Mutating a minibinder against a Methanocella cofactor biosynthesis domain

The target was a dinitrogenase iron-molybdenum cofactor biosynthesis domain-containing protein from Methanocella, possibly a single domain of it.

Target sequence: MKICVPMKSTMVHNHFGKASEFMLLMVEESKVVSRETIKNPGREKGAVLELMPAHGVTHVISGGMGERVKGIMRERNIVVVTGALGSIDNAVERFLKGELKPVEAPCCGENLCGKK

Starting binder, 67 residues: HFNFKTPGALSYALINMIDELDYFDMTPRAFEFADRFYVVHEKLMDGKFDESAREFQALWDEYEAAQ

Predicted structure:
């Protein structure tokens, strides 16, 4: 398992695509065995979306991510967890304990909440 | 005209708009507006919901008017 977390310092970034860096966490037997930081290539066509499979990412934990980007991650068999807040280490620990689950867009933030 | 009920709804709209501009539209104009929407999103994260909602609407209207 390799988890990608968009970084805002030591905290989970609230928007996956706007983070300047990502932390990649290698997990074996529910334990983080290594960490590395990679830079977001920015606005180059498709570069950030290609970065995830290129690094063997299987899971993303983020504060937020757009629906079209989530769709691309799903097509690539990458599990996305949104709504994560706080420190990266704490968010990853909670995920590994099963306390964070993959979620679809929040109902109040989905395309229907702004239309009522 | 947008009527956001919660900060979460506005955050969701901002994230989706920024992603479309940054990763799918990708023109110089799209990048300019994505940067401006991102400033609005940061204000929202600082707790300025009403201001951010007004700024989102104004910025959306400007973006749509030039299309």

The site on the target combined a polar loop (His13 to His15), basic side chains (Lys18, Arg43, Lys45, Arg68), a stretch from Gly64 to Glu67, and nonpolar helix residues (Val48, Leu49, Val69, Ile72). The binder faced it with two helices joined by a loop.

All structures and outcomes here were computed, not measured. Each variant was made from, and compared with, the best design so far, called the incumbent. Residues belong to the binder unless marked as the target's.

1. Lys5→Leu/Tyr12→Phe/Asn16→Ser gave a large predicted loss of affinity. On helix 1, Tyr12 had hydrogen-bonded to target Glu67, and Asn16 to that residue's backbone. Both bonds disappeared as the binder moved: Phe12 lay against target Phe16 and Phe22, Ser16 bonded to target Gly17 and Asn40, and the loop residue Leu5 met target Val48. The lost bonds may have held the helix in register, though no mutation was isolated.

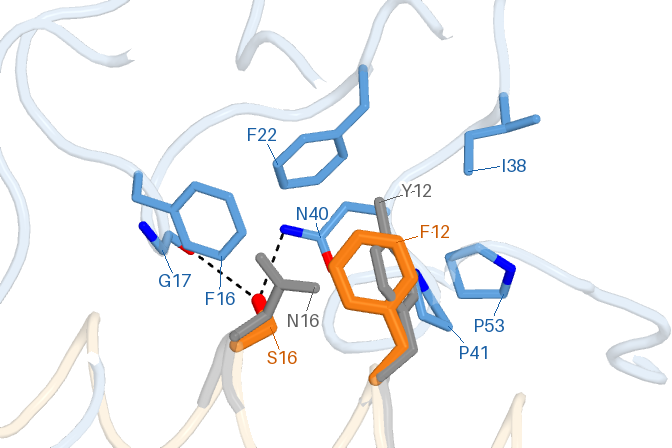
Tyr12→Phe/Asn16→Ser near target Phe16, Gly17, Phe22 and Asn40, with the old binder laid onto the new pose (old side chains gray, new ones orange, target residues blue). Throughout, dashed lines are the polar contacts of just the one model drawn; only those that persist from model to model count as bonds in the text.

2. Ala9→Glu left predicted affinity essentially unchanged and was not kept. Neither side chain made a lasting contact with the target from this helix 1 position.

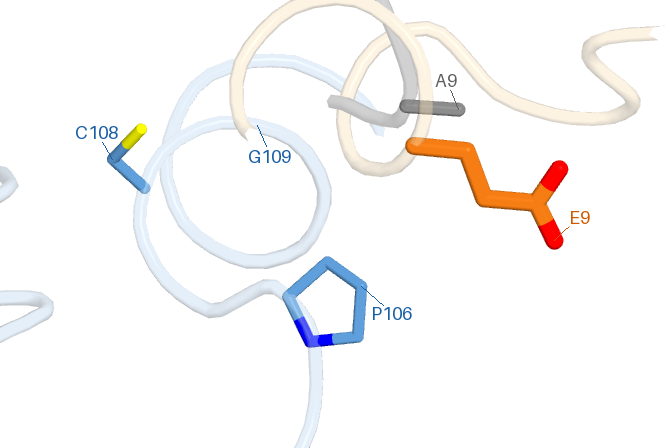
Ala9→Glu with target Pro106, Cys108 and Gly109.

3. Asp19→Ala was also neutral in the prediction, so the starting design stayed. Asp19, on helix 1, had hydrogen-bonded to target His15 and the backbone of target Gly66, whereas alanine only grazed the surface. The binder shifted, with Asp35 gaining a salt bridge to target Lys18 and Tyr38 reaching target His13 and His15, which may have compensated.

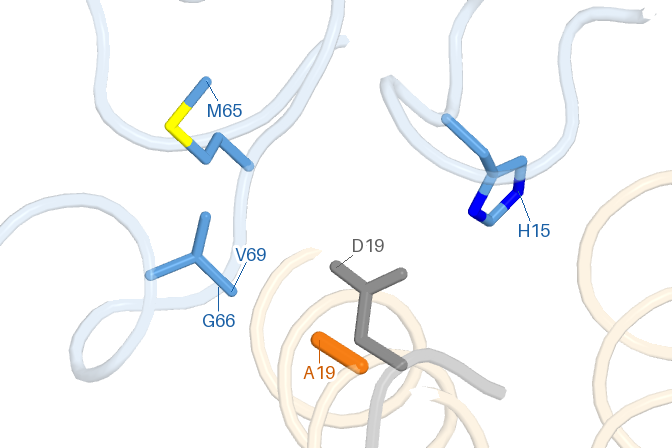
Asp19→Ala with target His15, Gly66 and Val69.

4. Tyr12→Asn/Ile18→Tyr was expected to reduce affinity. The short asparagine gave up the hydrogen bond and ring contact with target Glu67. Further along helix 1, Tyr18 touched target His15 and Lys18 as isoleucine had, but Asp19 and Asp22 lost their respective bonds to those residues. Either the missing ring or the added bulk could have been responsible.

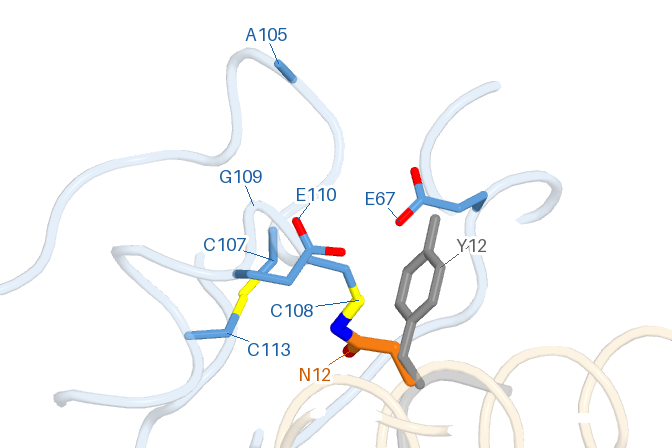
Tyr12→Asn with target Glu67, Ala105 and Cys107.

5. Ala9→Glu/Ile15→Val/Phe31→Tyr produced a predicted gain and became the incumbent. On helix 1, the smaller Val15 still rested on target His15 and Met65. On helix 2, Tyr31 stayed against target Arg43 and also reached target Glu44, while Glu9 just brushed target Cys108. Since Ala9→Glu alone had been neutral, the other mutations and the accompanying shift in pose seemed likelier causes, but could not be separated.

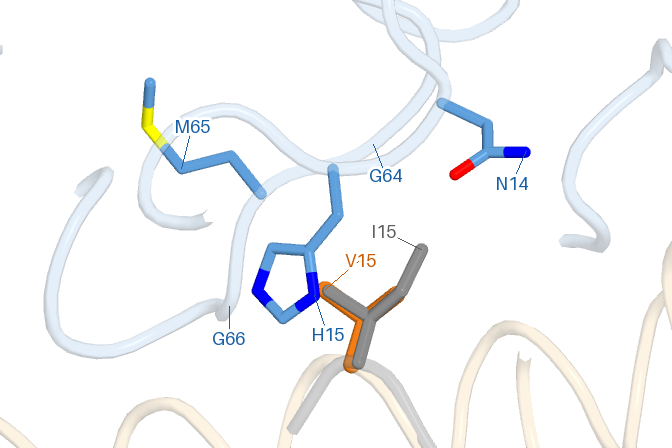
Ile15→Val with target His15, Gly64 and Met65.

6. Tyr38→Arg was expected to enhance affinity and was carried forward. Arginine preserved this helix 2 position's contact with target Lys18 and added a hydrogen bond to target Asn14. Its long, flexible side chain probably brought a donor within reach of the polar loop, outweighing any cost of lying beside another positive charge.

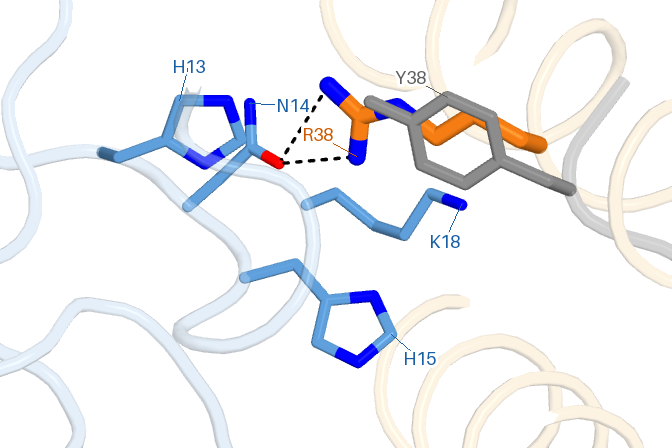
Tyr38→Arg with target Asn14, His15 and Lys18.

7. Asn16→Met/Ile18→His/Arg38→Ser brought a large predicted loss. The original residues had bonded to the backbone of target Glu67, leaned on target His15 and bonded to target Asn14, respectively. The variant could not be placed reliably on the target, so its contacts offered no explanation, although a methionine side chain cannot donate a hydrogen bond as asparagine does.

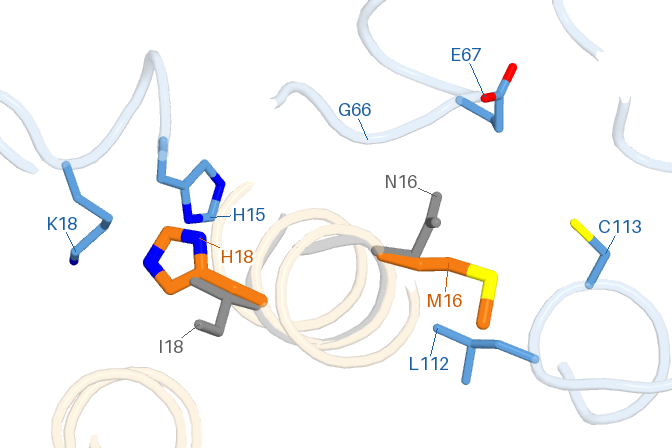
Asn16→Met/Ile18→His near target His15, Lys18 and Glu67, with the variant laid onto the earlier design's pose.

8. Val15→Tyr/Tyr23→Ala was expected to reduce affinity sharply. Tyr15 added a hydrogen bond to the backbone of target Asn14, but Ala23, late in helix 1, lost the ring's contact with target Val48. The binder moved, breaking the bonds from Asp19 to target His15 and from Arg38 to target Asn14. Crowding at one position and an uncovered nonpolar patch at the other were both plausible causes.

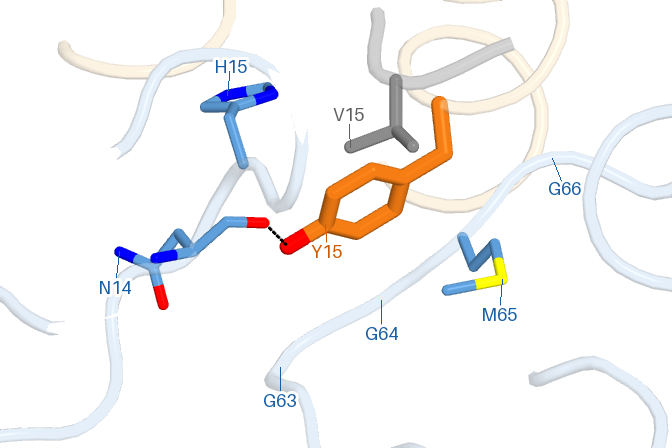
Val15→Tyr with target Asn14, His15, Gly64 and Met65.

9. Tyr31→Asp alone caused a large predicted loss. Tyrosine had lain against target Arg43, with a hydrogen bond to it from the binder backbone. Aspartate instead formed a salt bridge with target Lys45, and in the altered pose Tyr12 lost its bond to target Glu67 and Val15 left target His15. A new charge pair apparently could not replace an aromatic ring against the arginine.

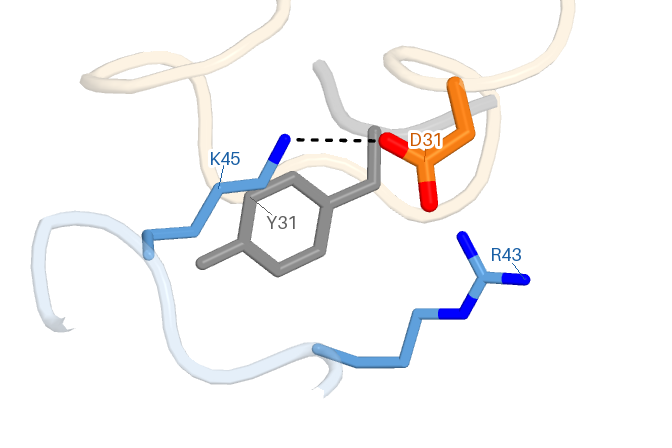
Tyr31→Asp with target Arg43 and Lys45.

10. For Ile18→Val/Glu20→Val/Arg38→Tyr, the prediction was a loss. Val18 still touched target His15, but Val20 removed a salt bridge from helix 1 to target Arg68, and Tyr38 gave up the bond to target Asn14. Reversing the gain of variant 6 probably contributed, leaving the salt bridge's own worth uncertain.

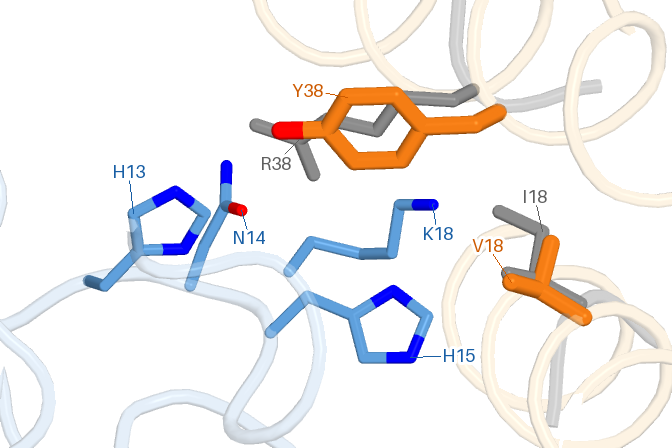
Arg38→Tyr/Ile18→Val with target Asn14, His15 and Lys18.

11. Phe24→Ile was expected to reduce affinity greatly. At the end of helix 1, the phenyl ring had spanned target Arg68, Val69 and Ile72, while isoleucine reached only the arginine. Hydrophobicity alone therefore seemed insufficient here, and the patch probably needed the reach and breadth of a ring.

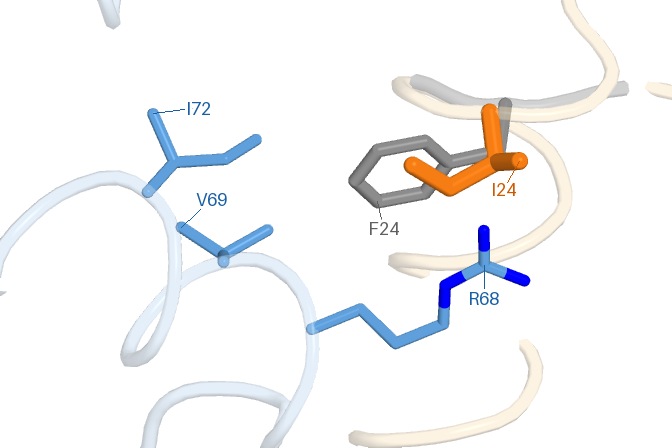
Phe24→Ile with target Arg68, Val69 and Ile72.

12. Ile18→Leu/Arg38→Gln led to a large predicted loss. Leu18 still met target His15, and Gln38 retained both the bond to target Asn14 and the contact with target Lys18. Val15 slipped from target His15 toward target Gly64, but such modest contact changes did not explain the size of the loss.

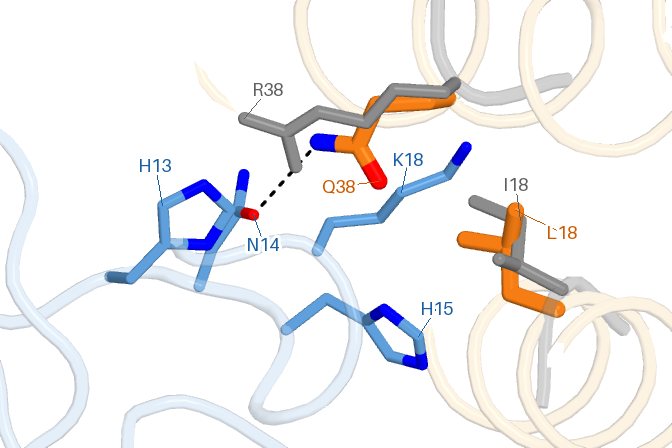
Arg38→Gln/Ile18→Leu with target Asn14, His15 and Lys18.

13. Met26→Phe/Asp35→Glu/Arg38→Gln was likewise expected to reduce affinity steeply. Phe26, in the connecting loop, gained contact with target Lys45, and Glu35 on helix 2 paired with target Lys18 as well as target Arg43. Gln38 kept arginine's partners. The pose shifted, but the contacts again gave no clear reason. Glutamine at 38, shared with the previous variant, was a suspect that was never tested alone.

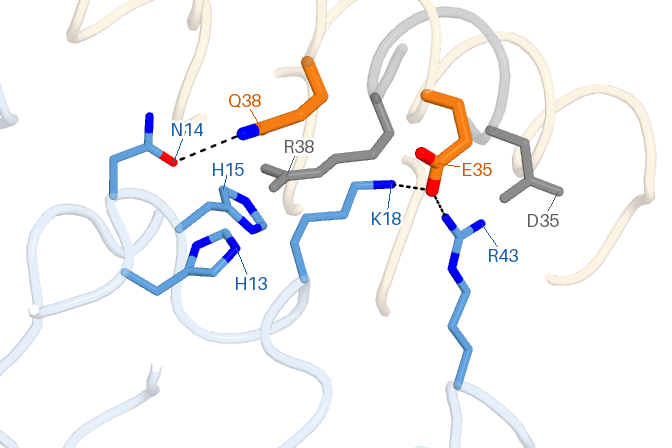
Arg38→Gln/Asp35→Glu with target Asn14, Lys18 and Arg43.

14. Ala13→Tyr/Tyr23→His/Met26→Tyr gave a large predicted loss. Tyr13 on helix 1 found no stable partner, His23 touched target Leu49 and Val69 in addition to Val48, and Tyr26 reached target Lys45. Meanwhile Tyr12 lost its bond to target Glu67, and Val15 and Ile18 both left target His15. The new contacts may have come at the cost of unseating helix 1.

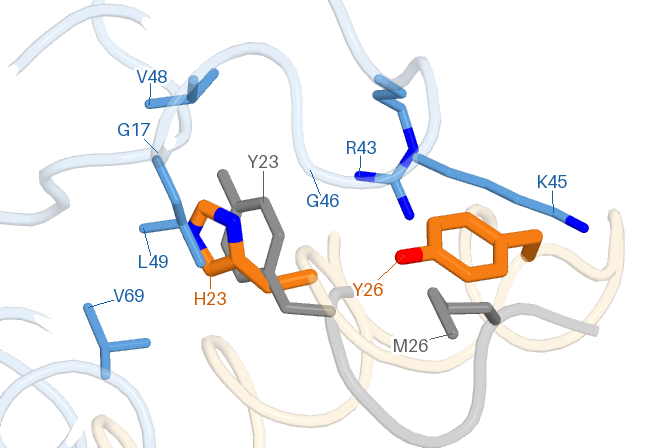
Tyr23→His/Met26→Tyr with target Lys45, Val48, Leu49 and Val69.

15. Met26→Gln/Arg29→Leu was expected to enhance affinity, and this variant became the incumbent. Where methionine had made no lasting contact, Gln26 skimmed target Arg43, Lys45 and Gly46. Position 29, on helix 2, had no steady partner before or after. As the pose adjusted, Glu20 settled against target Arg68 and Tyr23 took over target Val69 from Phe24. The benefit may have been indirect and could not be assigned to either mutation.

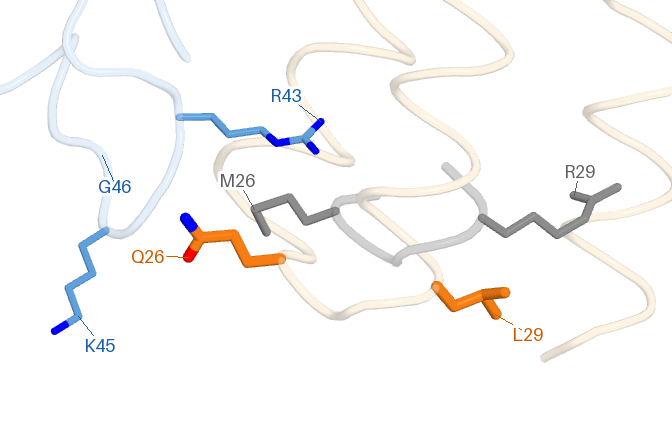
Met26→Gln/Arg29→Leu with target Arg43, Lys45 and Gly46.

16. Tyr12→Phe/Phe24→Met/Ala34→Met resulted in a large predicted loss. It removed the hydroxyl from the residue bonded to target Glu67, took away the ring covering target Arg68 and Ile72, and enlarged a helix 2 residue close to target Arg43. No reliable pose emerged, so these remained possible causes only, the first two consistent with variants 1 and 11.

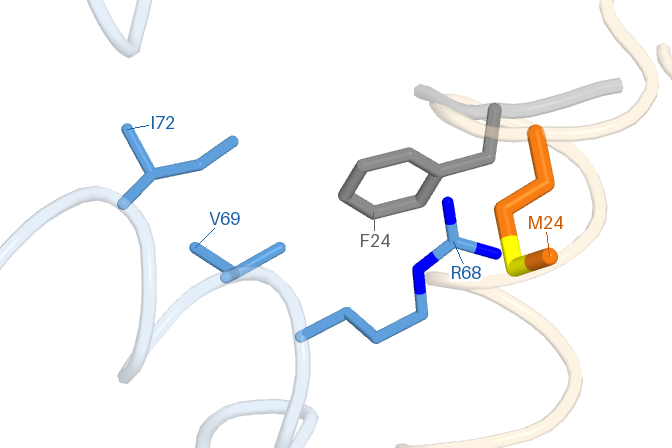
Phe24→Met near target Arg68, Val69 and Ile72, with the variant laid onto the earlier design's pose.

17. Met45→Leu made no appreciable difference to predicted affinity and was not adopted. Although the pose shifted, leucine rested on target Asn14 as methionine had, suggesting that this helix 2 position accepted either nonpolar side chain.

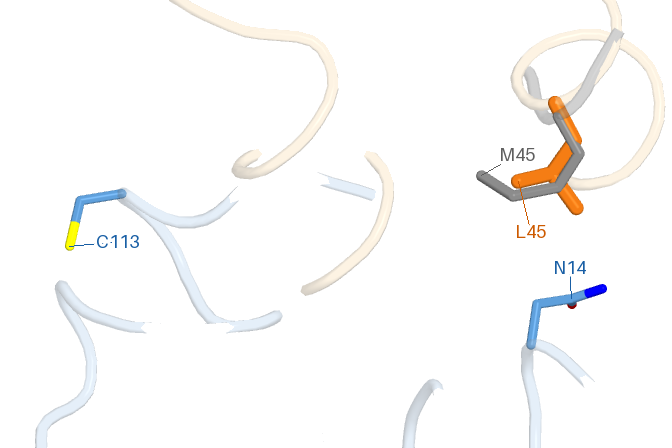
Met45→Leu with target Asn14 and Cys113.

The best design was variant 15, which carried Ala9→Glu/Ile15→Val/Met26→Gln/Arg29→Leu/Phe31→Tyr/Tyr38→Arg. It showed a large predicted gain over the start, with a confidently modelled interface.

Final sequence: HFNFKTPGELSYALVNMIDELDYFDQTPLAYEFADRFRVVHEKLMDGKFDESAREFQALWDEYEAAQ

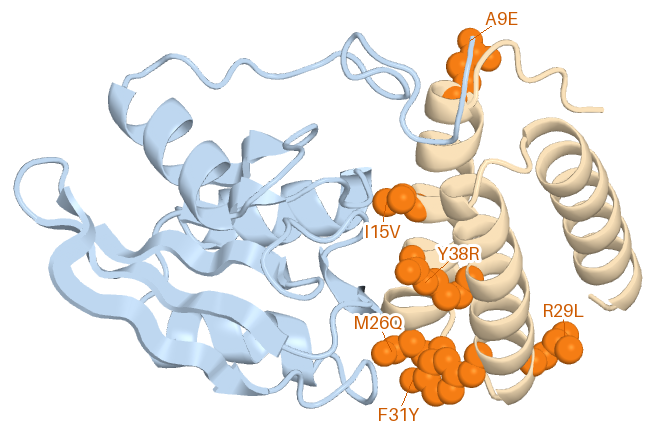
The whole final complex, with the target pale blue, the binder pale orange and side chains that differ from the start as orange spheres.

For this target, the predictions favored a first helix anchored at both ends. At one end, Tyr12 and Asn16 hydrogen-bonded to target Glu67. At the other, the rings of Tyr23 and Phe24 covered target Val48, Leu49, Val69 and Ile72. Between them, the branched nonpolar Val15 and Ile18 fitted against target His15. Acidic Glu20, Asp22 and, from helix 2, Asp35 met the target's basic residues, though none was tested alone. Helix 2 also supplied an aromatic ring at 31 for target Arg43 and an arginine at 38 for target Asn14. Single mutations gave the firmest support to Phe24, Tyr31 and Arg38, whereas Gln26 and Leu29 were favored as a pair, and positions 9, 19 and 45 tolerated the substitutions tried.

The predictions argued against trading the rings at 24 and 31 for smaller side chains and, less directly, against replacing Tyr12, Asn16, Ile18 or Tyr23. They also disfavored added contacts or salt bridges that came with helix 1 losing its hold on target His15 and Glu67.